Fitting an antibody to the molybdopterin synthase sulfur carrier subunit

A surface that mixes exposed hydrocarbon, charges of both signs and a glycine-rich tail poses a chemical problem. A binder must cover the nonpolar patches while giving partners to the polar groups that it cuts off from water. The site studied here, on the bacterial molybdopterin synthase sulfur carrier subunit, was such a surface. Nothing was measured: the structures were computed, and every verdict on binding is a prediction drawn from the modelled interface.

Target sequence: MHVTVRLFARLRELTGAAELTRELPDGATVGAAWESLARDFPSLTAYTASVSCAVNEEYSRPSHRLEDGDEIAFLPPVSGG

Starting antibody Fv: VH: QVQLVQSGAEVKKPGSSVKVSCKASGGIDGRDPISWVRQAPGQGLEWMGWIIPILGKTNYAQKFQGRVIITADESSNTAYMELNSLKSEDTAVYYCAKDGWLFMGFGGDGGSVGMAIWGQGTMVTVSS VL: DIVLTQTPLSLPVSLGDQASISCRSSQSLLDSDGDTYLHWYLQKPGQSPKLLIYKVSNRASGVPDRFSGSGSGTDFTLKISRVEAEDLGVYFCSQDGRSRPITFGAGTKLELK

Co-folded model of the target and the binder:
């Protein structure tokens, strides 16, 4: 299956991309998508404990199962002010 | 300390609009939803909607769909609620609140913790 | 929308009494993630609401241990073991969920007899 991954703030900087298309096994979770991305961009691993996940603009747990065409957003901590 | 400071009280005529501001001080996480809740005199709390500032994603209560517009300006750490086509029944105190949703992520502290931080409220009076 | 029904709507007490407030939801509040997002707020006269209890039974920061929450599914209870003057005001239960509108109960006014 194919999913779109949106990257924000520092994650966009570390990968050089605001948006990526990823191919994942059918039945893959949001967590598996992050792990796949972190294998290609090891600098993302430092954010694993703090990154938030959204699927199709709804917050999701890493255990959420993805469907073909889903859009995943990974959101690192940001500071206001 | 994080604080939410709202704009001052307003008196409006029926049919007009109001836009209430909610400025965050002390640095907020743009991933946290900012909710708007109103309370008519002597009445209970009524949720109007929220925005997730970093995403620009909004969610509105069905009652207000089509009349409310919630926005955020990340550069000024300010959220706004605009309510259109005002009626006398819209006379209320309008609160902004930082929804305490810990982001559903990998860190083990996901899930809602409720609205822990509230603005001081903005009285909007609609009268002819 | 999920309807939350609070009982009683008015609860007259003497200081030192135990108080108990019920919140019943129109459907189960157990989320698919295994948590229950039922919260309690206190609004004192002239003030903004203040979070007391989150996720059924967890006290928010600075909330005294005389407040406790319990329940599951559709039935929830807030208890105050010994009412103090600073506890007077209106108590609201609230539910939130990832995919549905946030709703509040109508409120329970805790007041002196």

HC and LC denote the antibody's heavy and light chains, numbered sequentially rather than by an antibody convention. Each design was made from, and compared with, the reference, meaning the best design up to that point.

In the starting model, HC Phe106 of CDR-H3 lay against target Gly31, Trp34, Thr48 and Pro62, while LC Asp33 and Asp35 formed salt bridges with target Arg61. CDR-H1 and CDR-H2 met the region around target Leu75.

The first design carried HC Arg31Ser in CDR-H1. The arginine hydrogen-bonded to target Ser52 and the backbone of Ser50 and Leu75, and packed against Leu75, Pro76 and Pro77. Its own backbone bonded to target Tyr59. Computed binding went down sharply, and no reliable pose emerged. Serine was probably too short to replace either the arginine's hydrogen bonds or its packing.

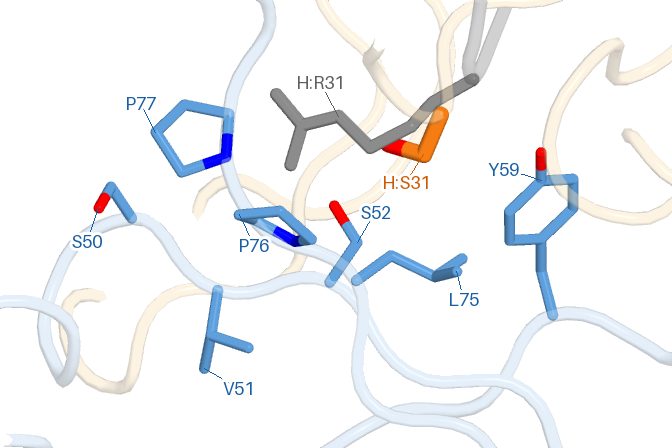
HC Arg31Ser is shown near target Ser50, Ser52, Tyr59 and Leu75, with the old side chain gray, the new one orange and target residues blue, as in all close-ups. Throughout, dashed lines are the polar contacts of just the one model drawn; the text follows the consensus of the predictions, so the two can differ.

HC Lys57Arg altered a CDR-H2 residue that lay against target Glu57 and formed a salt bridge with it. The modelled interaction was essentially unchanged, and the lysine stayed. Arginine still packed on the glutamate but hydrogen-bonded to its backbone, apparently an even trade of polar contacts.

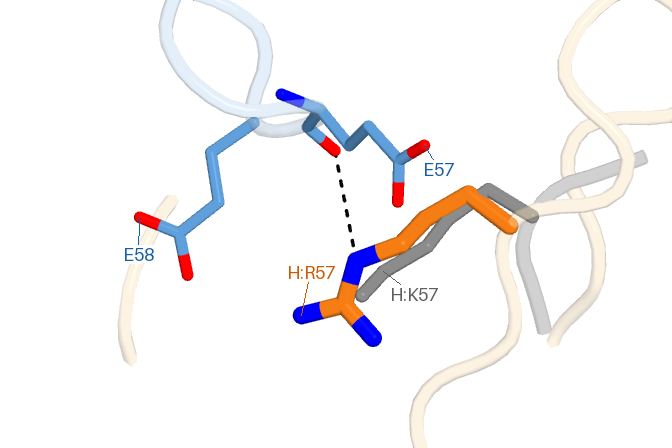
HC Lys57Arg is shown beside target Glu57 and Glu58.

HC Ile52Pro replaced a CDR-H2 side chain that rested on target Tyr59. This design was far less likely to bind, by the model, and could not be placed with confidence. Proline restricts the backbone and lacks an amide hydrogen, so it may have distorted the loop as well as removing the isoleucine's contact.

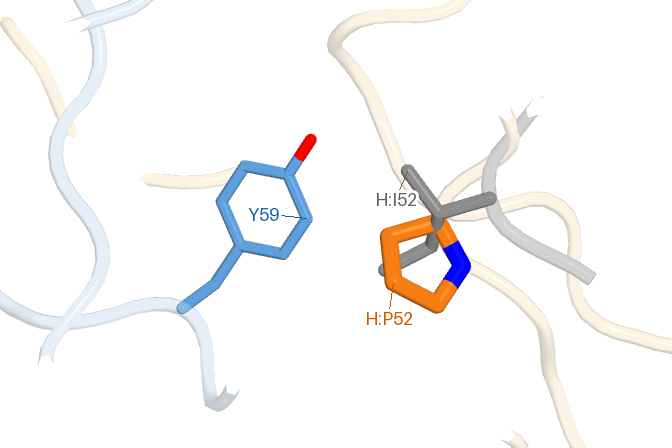
HC Ile52Pro is shown with target Tyr59.

HC Arg31Phe put an aromatic ring in place of the arginine that bridged target Ser50, Ser52 and Leu75. The mutation was computed to be highly unfavorable, leaving no dependable pose. Phenylalanine has bulk, but its ring cannot donate hydrogen bonds. Taken with the serine result, this suggested a need for both reach and a polar tip.

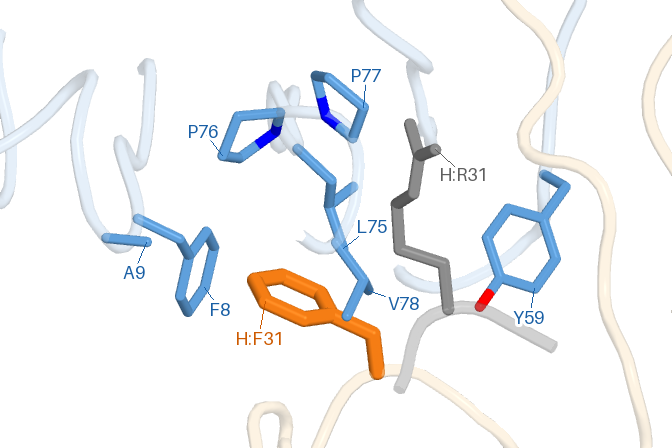
HC Arg31Phe is shown among target Phe8, Tyr59, Leu75, Pro76 and Pro77.

In CDR-H3, HC Gly111Ser added a small side chain where glycine only grazed target Arg61. Computed binding held level, and the mutation was not kept. The serine made no lasting target contact, so there was probably little to gain or lose.

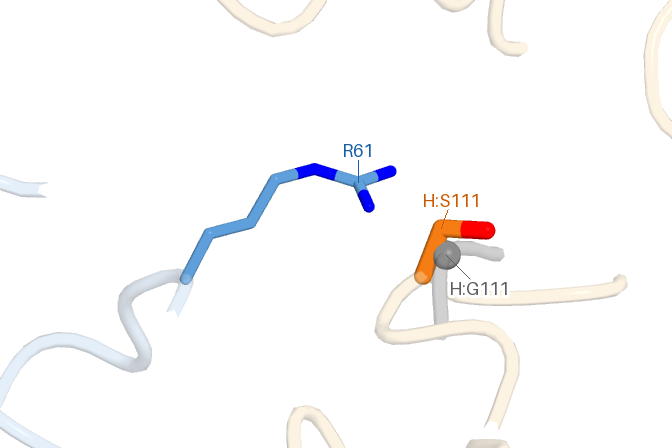
HC Gly111Ser is shown near target Arg61.

HC Lys57Leu exchanged the salt-bridge partner of target Glu57 for a hydrocarbon. The modelled interaction got weaker, and the pose became uncertain. Unlike lysine or arginine, leucine offers no polar group, which may have made it a poor neighbor for a carboxylate.

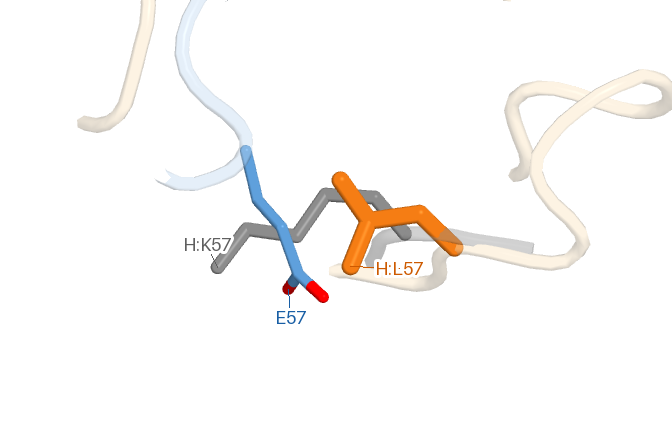
HC Lys57Leu is shown beside target Glu57.

The next design combined HC Leu55Tyr in CDR-H2 with HC Gly110Phe in CDR-H3. The leucine packed on target Phe8 and Leu75, whereas the glycine just brushed target Arg61. Computed binding went up, and this design became the reference. The tyrosine kept the leucine's contacts and extended to target Glu57 and Ala73. The phenylalanine lay across target Tyr59, Ser60 and Arg61, and LC Arg98 gained a salt bridge with target Glu58. Both rings plausibly covered additional surface, although this comparison could not divide the credit.

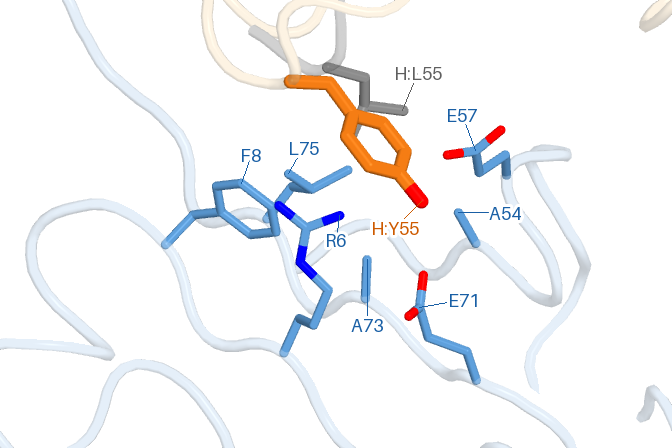
HC Leu55Tyr is shown with target Phe8, Glu57, Glu71, Ala73 and Leu75.

HC Phe103His changed a CDR-H3 ring that, in the new reference, only skimmed target Ser50 and Ser52. The design was about as likely to bind as before, by the model, and phenylalanine was retained. Histidine made the same faint contacts, suggesting that ring polarity mattered little here.

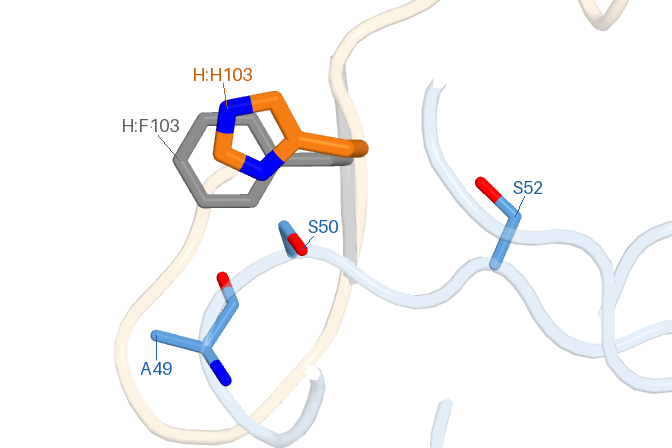
HC Phe103His is shown near target Ala49, Ser50 and Ser52.

HC Asp29Tyr, Arg31Phe and Phe110Trp were then introduced together. The aspartate lightly touched target Pro77 and Val78, the arginine held its hydrogen-bond network, and the phenylalanine covered target Tyr59 through Arg61. The modelled interaction became much weaker, with no trustworthy pose. Arg31Phe had caused a similar fall alone and was a sufficient explanation, so little could be learned about the other mutations.

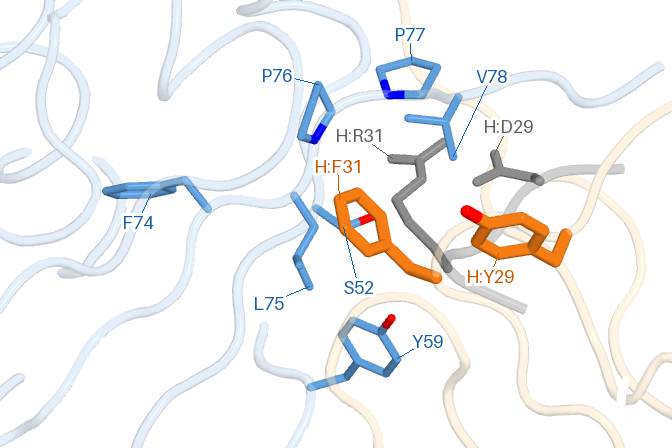
HC Arg31Phe and Asp29Tyr are shown near target Tyr59, Leu75, Pro77 and Val78, with the variant laid onto the earlier design's pose.

Another design paired HC Gly27His with HC Asp29Tyr in CDR-H1. The glycine made glancing contact with target Gly80, as the aspartate did with target Pro77 and Val78. The pair was computed to be unfavorable. Histidine packed on Gly80, while tyrosine only grazed Val78. These contacts did not explain the decline, though losing either the glycine's flexibility or the aspartate's charge might have disturbed the loop.

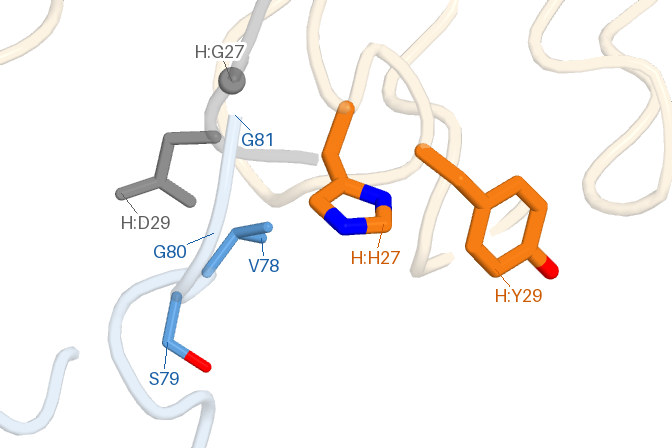
HC Gly27His and Asp29Tyr are shown along target Val78 through Gly81, with the old binder laid onto the new pose.

HC Ser112Asn affected a CDR-H3 residue with no persistent target contact. The design was more likely to bind, by the model, and became the reference. Asparagine made no persistent contact either, so the interface offered no explanation. An effect on loop shape was possible but unproven.

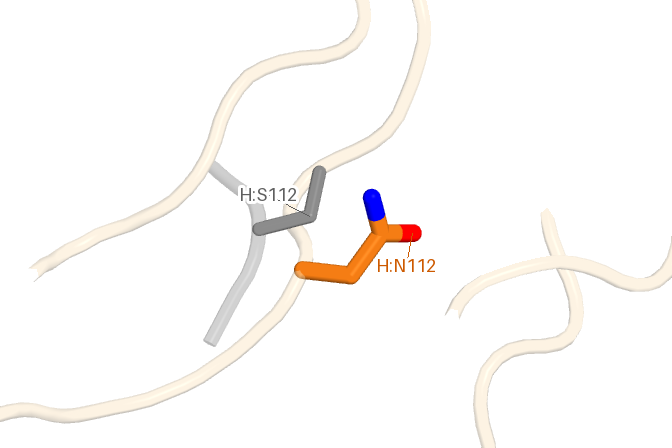
HC Ser112Asn is shown with no target residue close enough to draw.

HC Tyr55Thr shortened the side chain that spanned target Phe8, Glu57, Ala73 and Leu75. Computed binding fell. Threonine reached only Phe8 and Leu75, much as the original leucine had, and a new hydrogen bond from LC Arg98 to the backbone of target Tyr59 did not compensate. The tyrosine's wider coverage therefore appeared to matter.

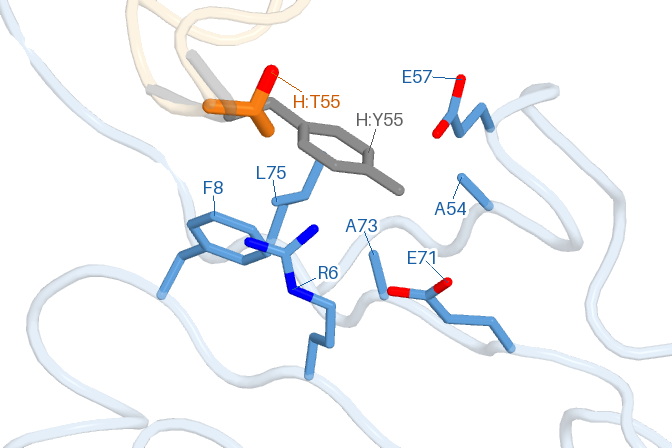
HC Tyr55Thr is shown with target Phe8, Glu57, Ala73 and Leu75.

The following design contained HC Arg31Ser, Tyr55Leu and Met104Ala. The arginine now packed on target Ser52 in addition to its earlier contacts, the tyrosine covered the patch around target Phe8, and the CDR-H3 methionine scarcely reached target Ala49. The combination was computed to be strongly unfavorable and gave no credible pose. Losing the arginine was again the likeliest cause. Shrinking the tyrosine may have added to it, and the alanine's effect could not be separated.

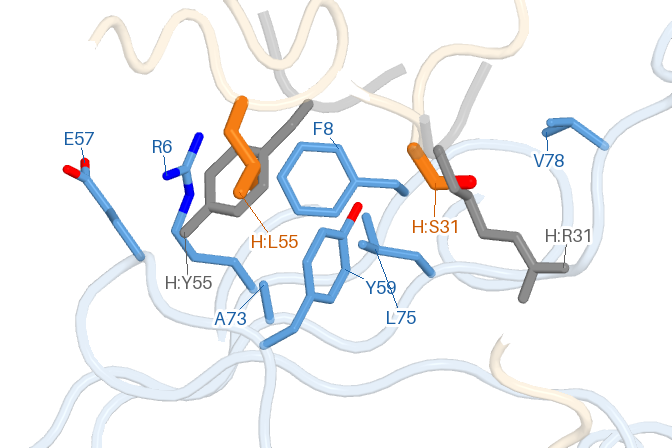
HC Arg31Ser and Tyr55Leu are shown near target Phe8, Glu57, Tyr59 and Leu75.

HC Phe110Leu removed the ring lying over target Tyr59, Ser60 and Arg61 while keeping the position hydrophobic. The modelled interaction weakened. Leucine kept only a marginal contact with Arg61, and HC Arg31 stopped packing on target Ser52. A broad, flat ring seemed to suit this stretch better than a branched chain or the original glycine.

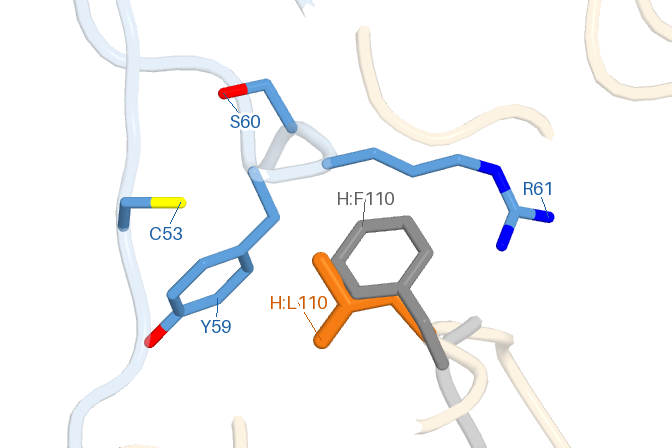
HC Phe110Leu is shown against target Tyr59, Ser60 and Arg61.

HC Ile54Leu rearranged a CDR-H2 side chain that packed on target Phe8, Leu75 and Val78. The mutation was computed to be favorable and was carried into the reference. Leucine touched the same residues, so no new partner accounted for the gain. Moving the branch farther from the backbone may have allowed a more comfortable fit on this nonpolar patch.

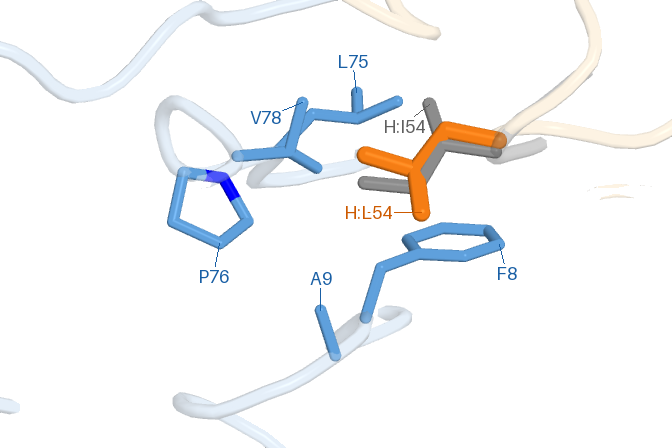
HC Ile54Leu is shown among target Phe8, Leu75 and Val78.

HC Gly26Phe, Gly30Leu and Lys57Asn were made together. In CDR-H1, Gly26 had no stable target contact and Gly30 barely met target Val78, while Lys57 of CDR-H2 held its salt bridge with target Glu57. Computed binding rose, making this design the reference. HC Leu30 packed on target Val78 and Gly80 and formed a backbone-to-backbone hydrogen bond with Val78. HC Ile28 gained a similar bond with Gly80, on which framework HC Asn77 now packed. The new phenylalanine only brushed Gly80, and the new asparagine only brushed Glu57. Closer pairing with the target's tail plausibly drove the gain, but no mutation was isolated. The salt bridge was evidently dispensable in this setting, perhaps because asparagine, unlike leucine, remained polar.

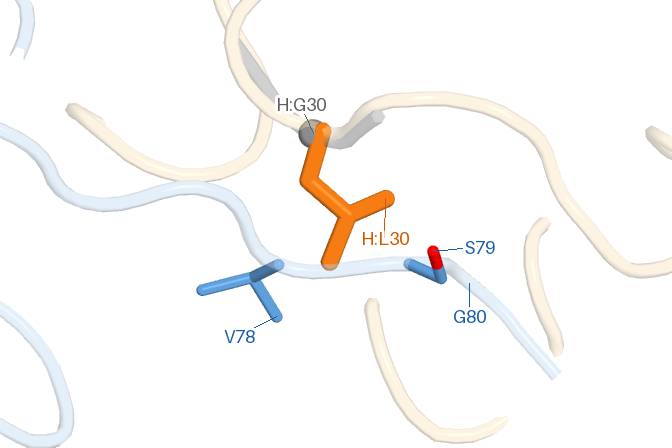
HC Gly30Leu is shown beside target Val78, Ser79 and Gly80.

This was the best design overall. It carried HC Gly26Phe, Gly30Leu, Ile54Leu, Leu55Tyr, Lys57Asn, Gly110Phe and Ser112Asn, with the LC unchanged. By the model, it was far more likely to bind than the starting antibody, and its interface was predicted with confidence.

Final sequence: VH: QVQLVQSGAEVKKPGSSVKVSCKASFGIDLRDPISWVRQAPGQGLEWMGWIIPLYGNTNYAQKFQGRVIITADESSNTAYMELNSLKSEDTAVYYCAKDGWLFMGFGGDFGNVGMAIWGQGTMVTVSS VL: DIVLTQTPLSLPVSLGDQASISCRSSQSLLDSDGDTYLHWYLQKPGQSPKLLIYKVSNRASGVPDRFSGSGSGTDFTLKISRVEAEDLGVYFCSQDGRSRPITFGAGTKLELK

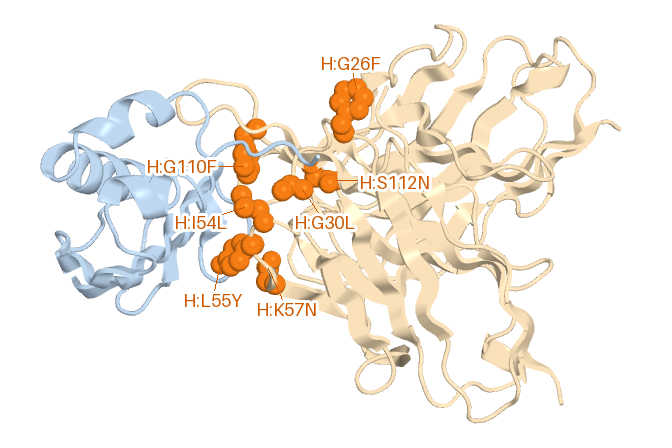
The whole final complex is shown with the target pale blue, the binder pale orange and side chains that differ from the start as orange spheres.

For this target, the predictions favored arginine at HC 31, long enough to pack on target Leu75, Pro76 and Pro77 while hydrogen-bonding to the backbone of Ser50 and Leu75. They favored leucine at HC 54 and tyrosine at HC 55 over the nonpolar patch around target Phe8 and Leu75, where the tyrosine also hydrogen-bonded to target Glu71 in the final model. Target Tyr59 was best served by isoleucine at HC 52 and phenylalanine at HC 110. The target's tail paired with the CDR-H1 backbone, with HC Leu30 lying alongside. HC Phe106 against target Trp34, and the salt bridges from LC Asp35 to target Arg61 and LC Arg98 to target Glu58, completed the interface, though none was tested by mutation.

The predictions argued against serine or phenylalanine at HC 31, proline at HC 52, threonine at HC 55, leucine at HC 110, and histidine at HC 27 combined with tyrosine at HC 29. At HC 57, beside target Glu57, they disfavored leucine and allowed a polar side chain, which did not have to be charged.